# Mutating a minibinder against the C2 domain of RGS-7

The target is the C2 domain of the regulator of G-protein signaling RGS-7, from Caenorhabditis elegans.

Target sequence: KHKDIRGIIFLSMSLCGRRLTLNVQNAAYFCSAARPTSVCSYVSAVLCHRPSSQSSSSSRQYRQRPDECYRTRLVTNCNSPSFDESFYFTFSENCVRDLLIVTVYEMDSNNAEKKRILGCMTFPVSRILKKASQVVGDPF

Starting binder, 93 residues: MITREEFLASPEFREILRRFDPRTERAIRRRARELIEQGFSKIEIAFELEDSFPDFVIVFSDDNFELKGMLKPPKGPGGELRYIAVFRDDEED

A model of the two together, with the target as the first chain:
């Protein structure tokens, strides 16, 4: 039995040169006794630079430009949302230090100010580049 | 669109199940707890875990770095990488 599986999300990525296209396709959330209601969800995608100085302080804030942060529209009361939204990221020349973070958020139906993470996925840019070179296409 | 029944019967799900190695999962959880106790930020933990466990994509909650899922990307055609990420509820210790 697989009652411990809350849901799934489908993503696709393609790389042309240094431009990554991330498509947030769809998701499916599986109800349980503990979670019997439909989900209101959206997906966030953020390109983050690796902190370069660990000794400087715990206040290290990675820089995010407007073209490095995206979110889908909110899909309300649907356990099988179809987002079909594409996001575009341009990797820097030293992109091996970057991390792409994709987060699925659930909005609380009882408190619109509250949201929680259903899943947070991390994709090192170096792994994206490596996987893309294993598939026919531009190594970069 | 895929139903739960179709997904649970799929070859992709079987491969994901084969990748959920309990020993490795416990090691990832242990390392994340150590980093939290050392005061590492969420982003620093993500980088450390990906460096230590490069064969996995770590899925965790917002407020705790508890492992919520692991995935292996399926091969995609012509330069496209397709990912299926599975979210699990927390496991008891």
């Amino acid at each position: 039995k697989h009652k411990d599986i809350r849901g799934i999300i489908f993503l696709s990525m393609s790389l042309c040169g240094r431009r990554l296209t991330l498509n947030v396709q769809n998701a499916a959330y599986f109800c349980s006794a503990a979670r019997p209601t439909s989900v209101c969800s959206y997906v966030s995608a953020v390109l983050c630079h690796r902190p370069s100085s660990q000794s400087s302080s715990s206040s290290r804030q990675y820089r995010q430009r407007p073209d490095e942060c995206y979110r889908t529209r909110l899909v309300t009361n649907c356990n099988s949302p179809s987002f079909d939204e594409s996001f575009y990221f341009t990797f820097s020349e030293n992109c091996v230090r970057d991390l792409l973070i994709v987060t699925v958020y659930e909005m609380d139906s009882n408190n619109a100010e509250k949201k929680r993470i259903l899943g947070c996925m991390t994709f090192p840019v170096s792994r994206i580049l490596k996987k893309a070179s294993q598939v026919v296409g531009d190594p970069f | 669109m895929i139903t739960r029944e179709e997904f649970l019967a799929s070859p992709e799900f079987r491969e994901i199940l084969r990748r959920f190695d309990p020993r490795t999962e416990r090691a990832i959880r242990r390392r994340a707890r150590e980093l939290i106790e050392q005061g590492f930020s969420k982003i620093e933990i993500a980088f450390e875990l990906e460096d230590s466990f490069p064969d996995f994509v770590i899925v965790f909650s917002d407020d705790n770095f508890e492992l919520k899922g692991m995935l292996k990307p399926p091969k995609g055609p012509g330069g496209e990488l397709r990912y299926i990420a599975v979210f699990r509820d927390d496991e008891e210790d």

The binder's third strand pairs with the target backbone along R6 to M13, while its first strand bonds to target C120. Its first two helices lie against target H2, I5, I8 and F30, and its fourth helix meets target R50, L99 and P124.

All structures and outcomes described here are computed predictions that have not been verified by measurement. Each round mutates the parent, meaning the best design so far.

## Round 1: P54->Y

Binder P54 sits in a loop, where its backbone hydrogen-bonds to target R127. The variant shows a loss of predicted binding relative to the parent and is dropped. It cannot be placed reliably on the target. Proline restricts the backbone, so it may help hold this loop in shape.

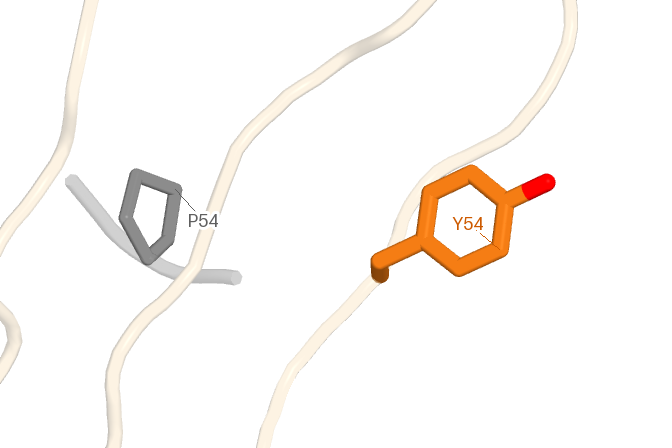
P54->Y laid onto the parent's pose, with the old side chain gray and the new one orange; target residues, blue in other close-ups, are too distant to be drawn. Each close-up shows one of several predicted models, with close polar atoms joined by dashes; the description keeps to bonds found in a majority of the models.

## Round 2: L8->V

Binder L8, in the first helix, only grazes target H2 and I5. The mutation produces tighter predicted binding, and the variant becomes the parent. V8 rests against target H2, although elsewhere binder E44 loses its salt bridge to target R60. The shorter side chain may let the helix fit better against the target's N-terminus.

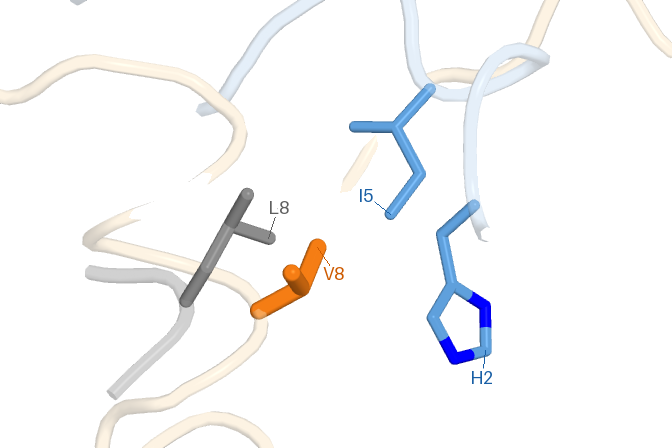
L8->V beside target H2 and I5.

## Round 3: E50->H + V57->N

In the parent, E50 of the fourth helix touches target L99 and P124, and loop residue V57 touches target F123. The predicted change in binding is an increase, so both mutations are kept.

H50 retains the old contacts and adds packing and a hydrogen bond to target T122, while N57 stays against target F123. An imidazole ring offers both a flat face and polar atoms, which plausibly suits this mixed surface. Neither mutation is tested alone, however, so the gain belongs to the pair.

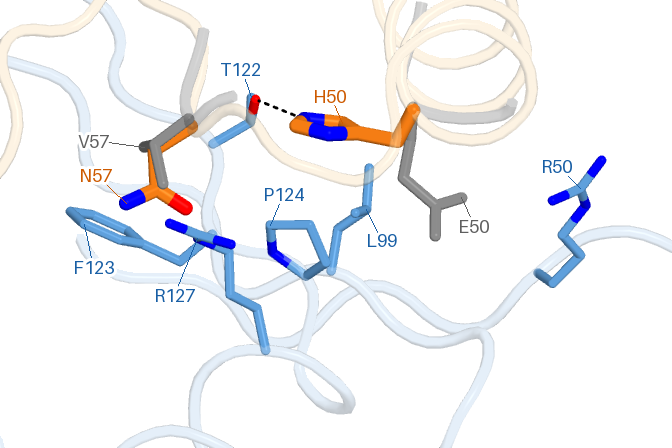
E50->H + V57->N with target L99, T122, F123 and P124.

## Round 4: L81->Q

Binder L81, in the third strand, pairs with the backbone of target M13 and leans on target K131. If glutamine is introduced, binding is expected to stay about the same, and the parent stands. Q81 loses the side-chain contact but keeps the backbone bond, suggesting that leucine's packing contributes little.

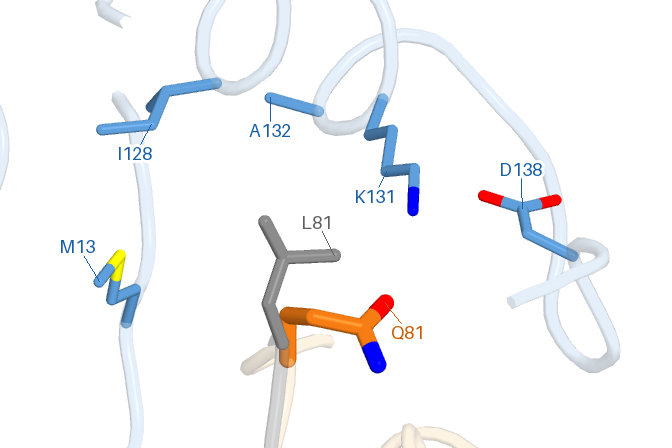
L81->Q near target M13, I128 and K131.

## Round 5: E48->K + I84->M + D89->E

Binder E48, in the fourth helix, brushes target R50, and I84, in the third strand, lies on target F10. Binder loop residue D89 bonds to the backbone of target D4, touches target R6 and forms a salt bridge with target R35. With these mutations, predicted binding comes out about equal to the parent's, and none is kept.

K48 has no lasting target contact, M84 still covers target F10, and the longer E89 bridges to both arginines. The added salt bridge brings no net benefit, perhaps because water competes for it or the other mutations offset it.

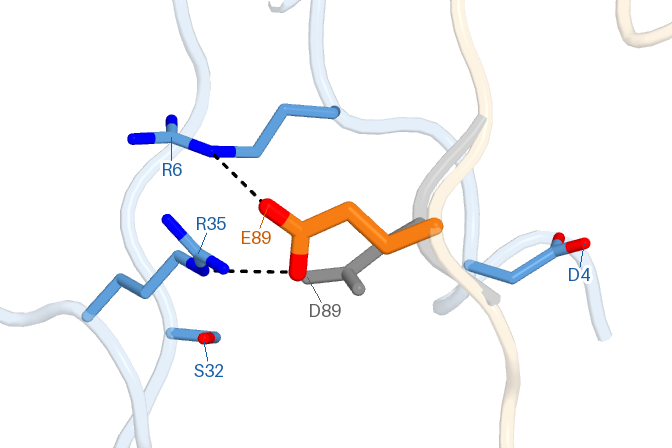
D89->E with target D4, R6, S32 and R35.

## Round 6: F47->I + Y83->E

Binder F47, in the fourth helix, nestles among target C48 to P51, D98 and L99. Binder Y83, in the third strand, pairs with target L11 and lies against target M13 and F123. Here the mutations lower predicted binding sharply and are discarded.

No dependable bound arrangement emerges. Two aromatic rings are gone, and a charge would now face nonpolar side chains. Either mutation could account for the loss.

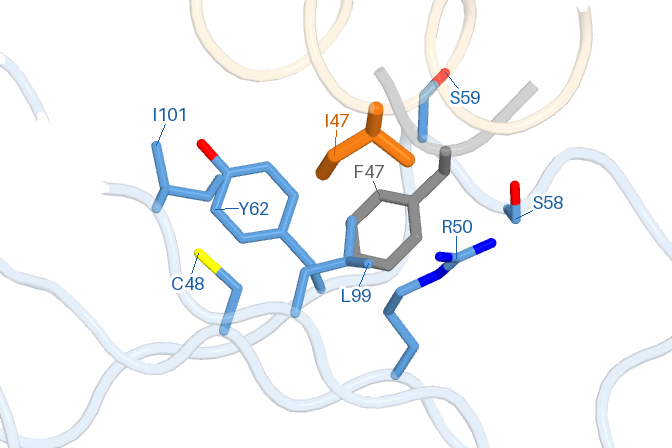
F47->I among target C48, R50, Y62 and L99.

## Round 7: E80->D

Binder E80, in the loop before the third strand, touches and hydrogen-bonds to target S12. The result for predicted binding is parity with the parent, which is retained. The shorter D80 loses that bond and only skims target M13 and S14. The bond may be worth little, or new contacts elsewhere, including a salt bridge from binder D89 to target R6, may compensate.

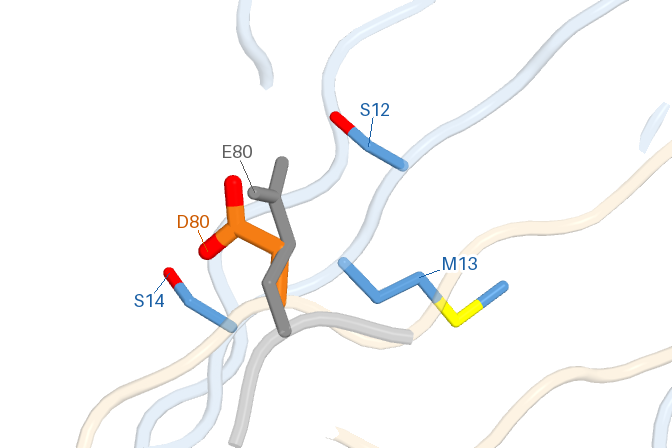
E80->D beside target S12, M13 and S14.

## Round 8: E92->H

Binder E92, in the C-terminal tail, touches target D4 and hydrogen-bonds to target S32. The mutation leaves modelled binding essentially unaltered and is not adopted. H92 remains against target D4 without the hydrogen bond. Chain ends are often mobile, which may explain the tolerance.

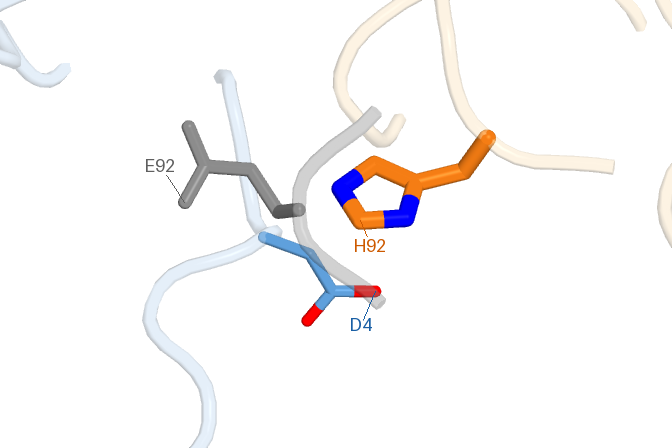
E92->H beside target D4, with the parent laid onto the new pose.

## Round 9: L81->W

Binder L81 again starts with its backbone bonded to target M13 and its side chain on target K131. The computed change in binding is negligible, so leucine stays. W81 keeps the strand pairing and spreads over target M13, S14, L15 and I128, but binder D55 and I58 lose hydrogen bonds to target R127 and T122, respectively. Extra packing in one place may be paid for in another.

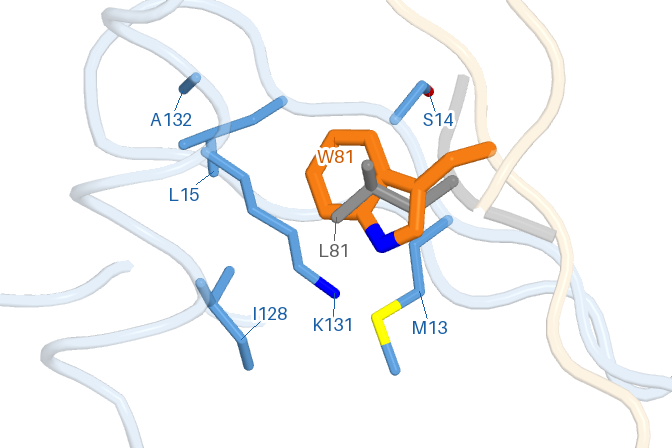
L81->W with target M13, S14, L15 and I128.

## Round 10: R4->Y + D51->R + R88->P

Binder R4, in the first helix, touches target K3 and F30 and bonds to the backbone of target I5 and C31. Binder D51, in the fourth helix, forms a salt bridge with target R50. Binder R88, in the third strand, forms another with target D4 and touches target I5. If all three are mutated, binding is predicted to weaken greatly, and the parent stands.

The variant's position on the target is uncertain, but each mutation is suspect. Tyrosine lacks arginine's several hydrogen-bond donors, R51 would face a like charge, and proline tends to disrupt strands.

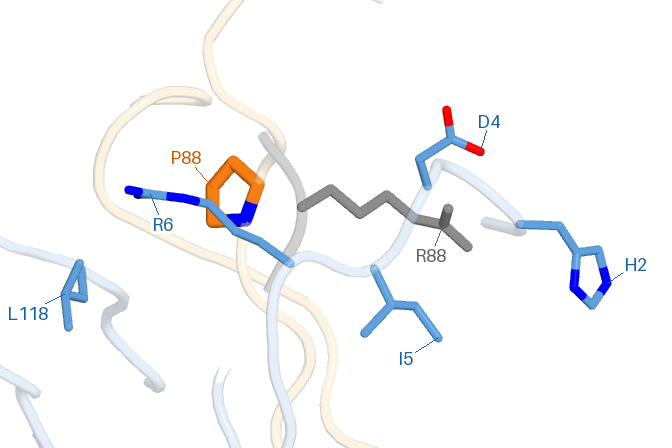
R88->P near target D4, I5 and R6.

## Round 11: R4->E + A85->L

Binder R4 bonds to the target backbone as before, while A85, in the third strand, pairs with target I9 and touches target M121. With this pair, computed binding comes out far weaker than the parent's, and both mutations are rejected.

There is no trustworthy complex to inspect. Glutamate cannot donate arginine's hydrogen bonds, and leucine may be too large for the space alanine fills, but the two effects cannot be separated.

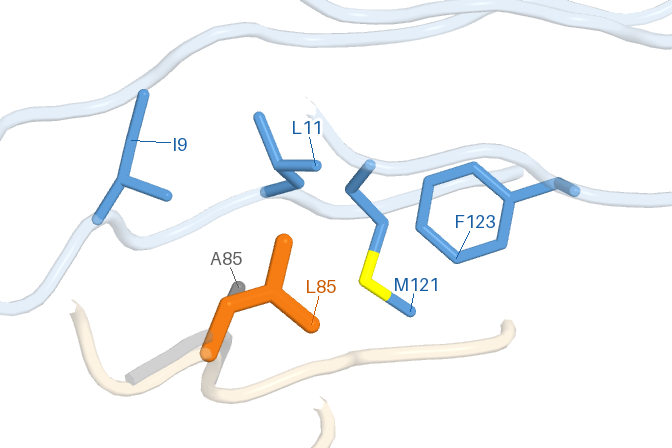
A85->L among target I9, L11, M121 and F123.

## Round 12: R19->T + K72->L + L81->K

Binder R19, in the second helix, and K72, in the second strand, both touch the target's terminal F140. Binder L81 contacts target M13 and K131. Here the mutations raise predicted binding, and all three pass into the parent.

T19 and L72 make no persistent target contact, and K81 keeps only the backbone bond to target M13. The contacts do not explain this gain.

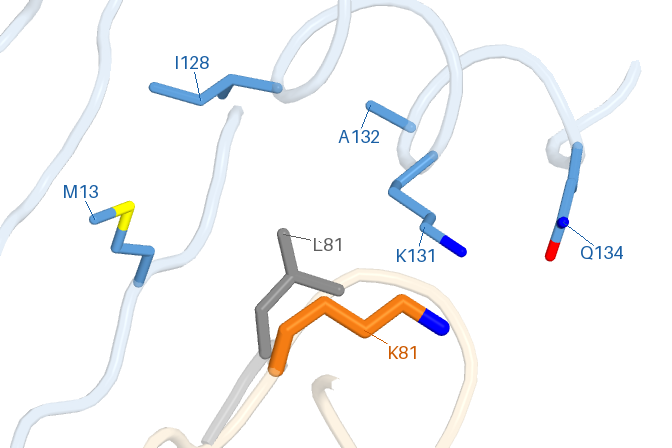
L81->K near target M13, K131 and Q134.

## Round 13: F87->E

Binder F87, in the third strand, bonds to the backbone of target R6 and G7 and sets its ring among residues including target I9, V104, L118 and M121. The variant shows a large loss of predicted binding against the parent and is dropped.

The binder shifts, and E87 forms a salt bridge with target R6 in place of the ring's packing and the backbone bonds. This single mutation suggests that F87 is a hydrophobic anchor, in a pocket poorly suited to a carboxylate.

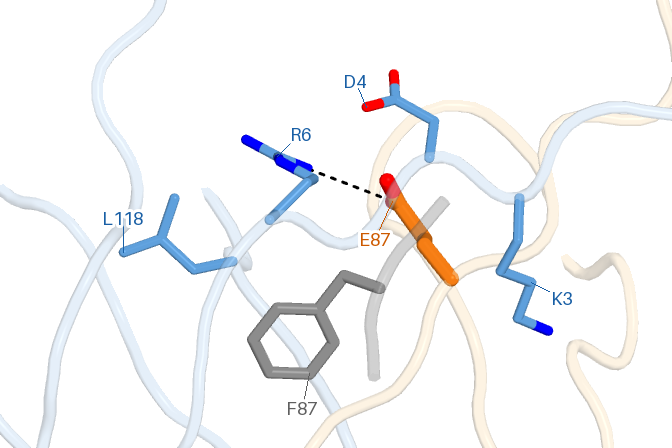
F87->E with target K3, D4, R6 and L118, the parent laid onto the new pose.

## Round 14: V8->L + F47->Y + R88->V

Binder V8 touches target H2, F47 fills the patch around target R50 and L99, and R88 bridges to target D4. Together the mutations produce weaker predicted binding, and the parent is unchanged.

L8 moves onto target I5. Y47 hydrogen-bonds to the backbone of target C48, R50 and R97 but gives up some packing. V88 touches target K3 and I5 without a salt bridge. Undoing round 2 probably contributes, so the tyrosine cannot be judged separately.

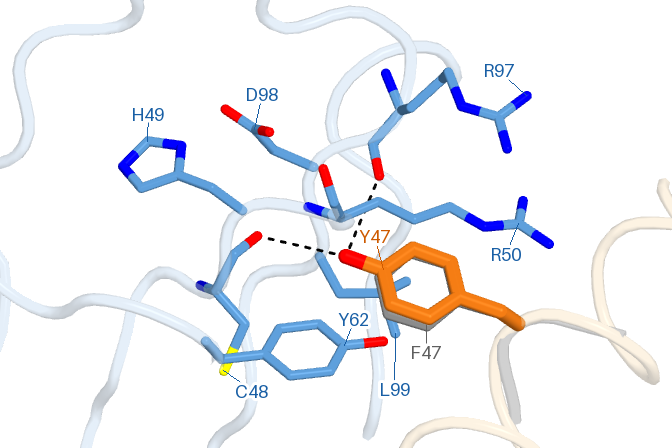
F47->Y with target C48, R50, Y62, R97 and L99.

## Round 15: F13->I + F56->Q + Y83->F

Binder F13, in the second helix, lies on target H2 and I5. Binder loop residue F56 grazes target R127, and Y83 covers target M13 and F123. The predicted change in binding is a decrease, so the set is discarded.

I13 touches target I8 instead, Q56 bonds through its backbone to target R127, and F83 keeps its contacts while adding target F140. Losing the ring at 13 or the hydroxyl at 83 could be responsible, though neither is isolated.

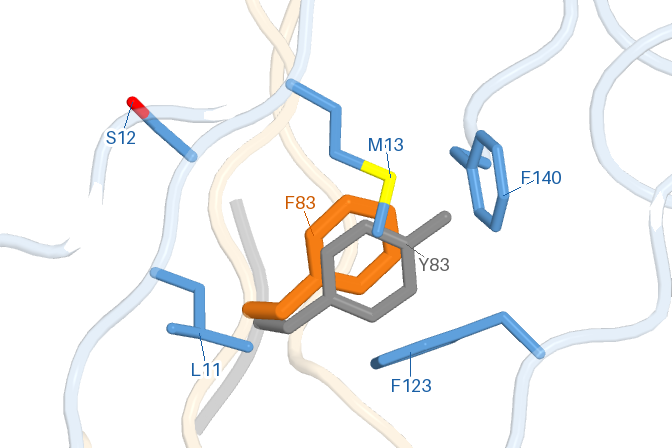
Y83->F with target L11, M13, F123 and F140.

## Round 16: A46->G + E80->M

Binder A46, in the fourth helix, lightly contacts target L99 and T122, and E80 rests on target S12. If both are mutated, binding is expected to weaken, so neither mutation is kept. G46 just reaches target L99, and M80 moves to target S14. Glycine may loosen the helix carrying binder F47 and H50, or the loop may prefer an acidic residue, as the tolerated aspartate would allow.

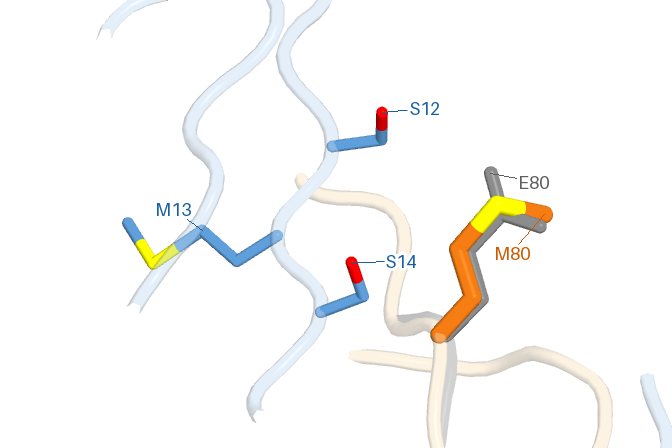
E80->M beside target S12, M13 and S14.

## Round 17: F56->Q + P73->E

Binder F56 only brushes target R127, and P73, in another loop, has no stable target contact. With these mutations, predicted binding comes out stronger than the parent's, and both are kept.

Q56 skims target P124 and R127. E73 lies against target R127 and K131, forming a salt bridge with the arginine, and binder D55 gains one to target K130. Matching acidic groups to this basic helix is a likely reason for the gain, although Q56 may also help. Its presence here shows why round 15 could not rule it out.

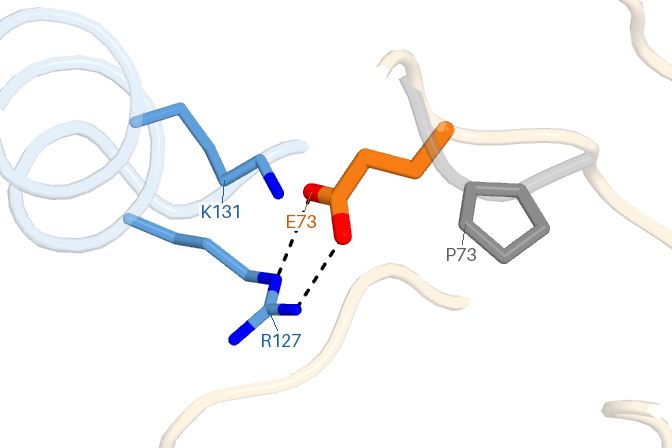
P73->E with target R127 and K131.

## The resulting design and its interface

The best design overall is that of round 17, with far stronger predicted binding than the start. It carries L8->V + R19->T + E50->H + F56->Q + V57->N + K72->L + P73->E + L81->K.

Final sequence: MITREEFVASPEFREILRTFDPRTERAIRRRARELIEQGFSKIEIAFELHDSFPDQNIVFSDDNFELKGMLLEPKGPGGEKRYIAVFRDDEED

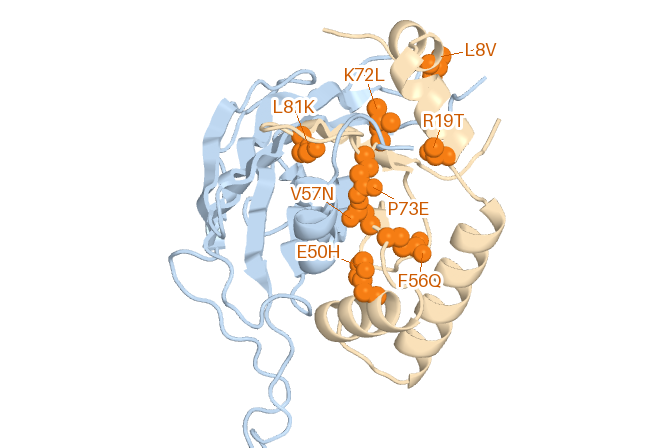
The whole final complex, with the target pale blue, the binder pale orange and the side chains that differ from the start as orange spheres.

The predictions favor a binder whose third strand pairs with the target backbone and places F87 in the hydrophobic pocket, the best-supported side-chain requirement. They also favor valine over leucine at binder position 8, and proline over tyrosine at 54.

Evidence from combined mutations is less direct. It points to aromatic rings at binder positions 13, 47 and 83, a small residue at 85, histidine at 50 and arginine at 4. It also supports complementary charges: binder D51 against target R50, binder R88 against target D4, and binder E73 against target R127. Binder positions 81 and 92 appear tolerant, and 80 accepts either acidic residue.

Above all, the predictions argue against a negative charge at binder position 87. More tentatively, they disfavor charge at 83, bulk at 85, proline in the pairing strand, glycine in the fourth helix and charge reversal at 4 or 51.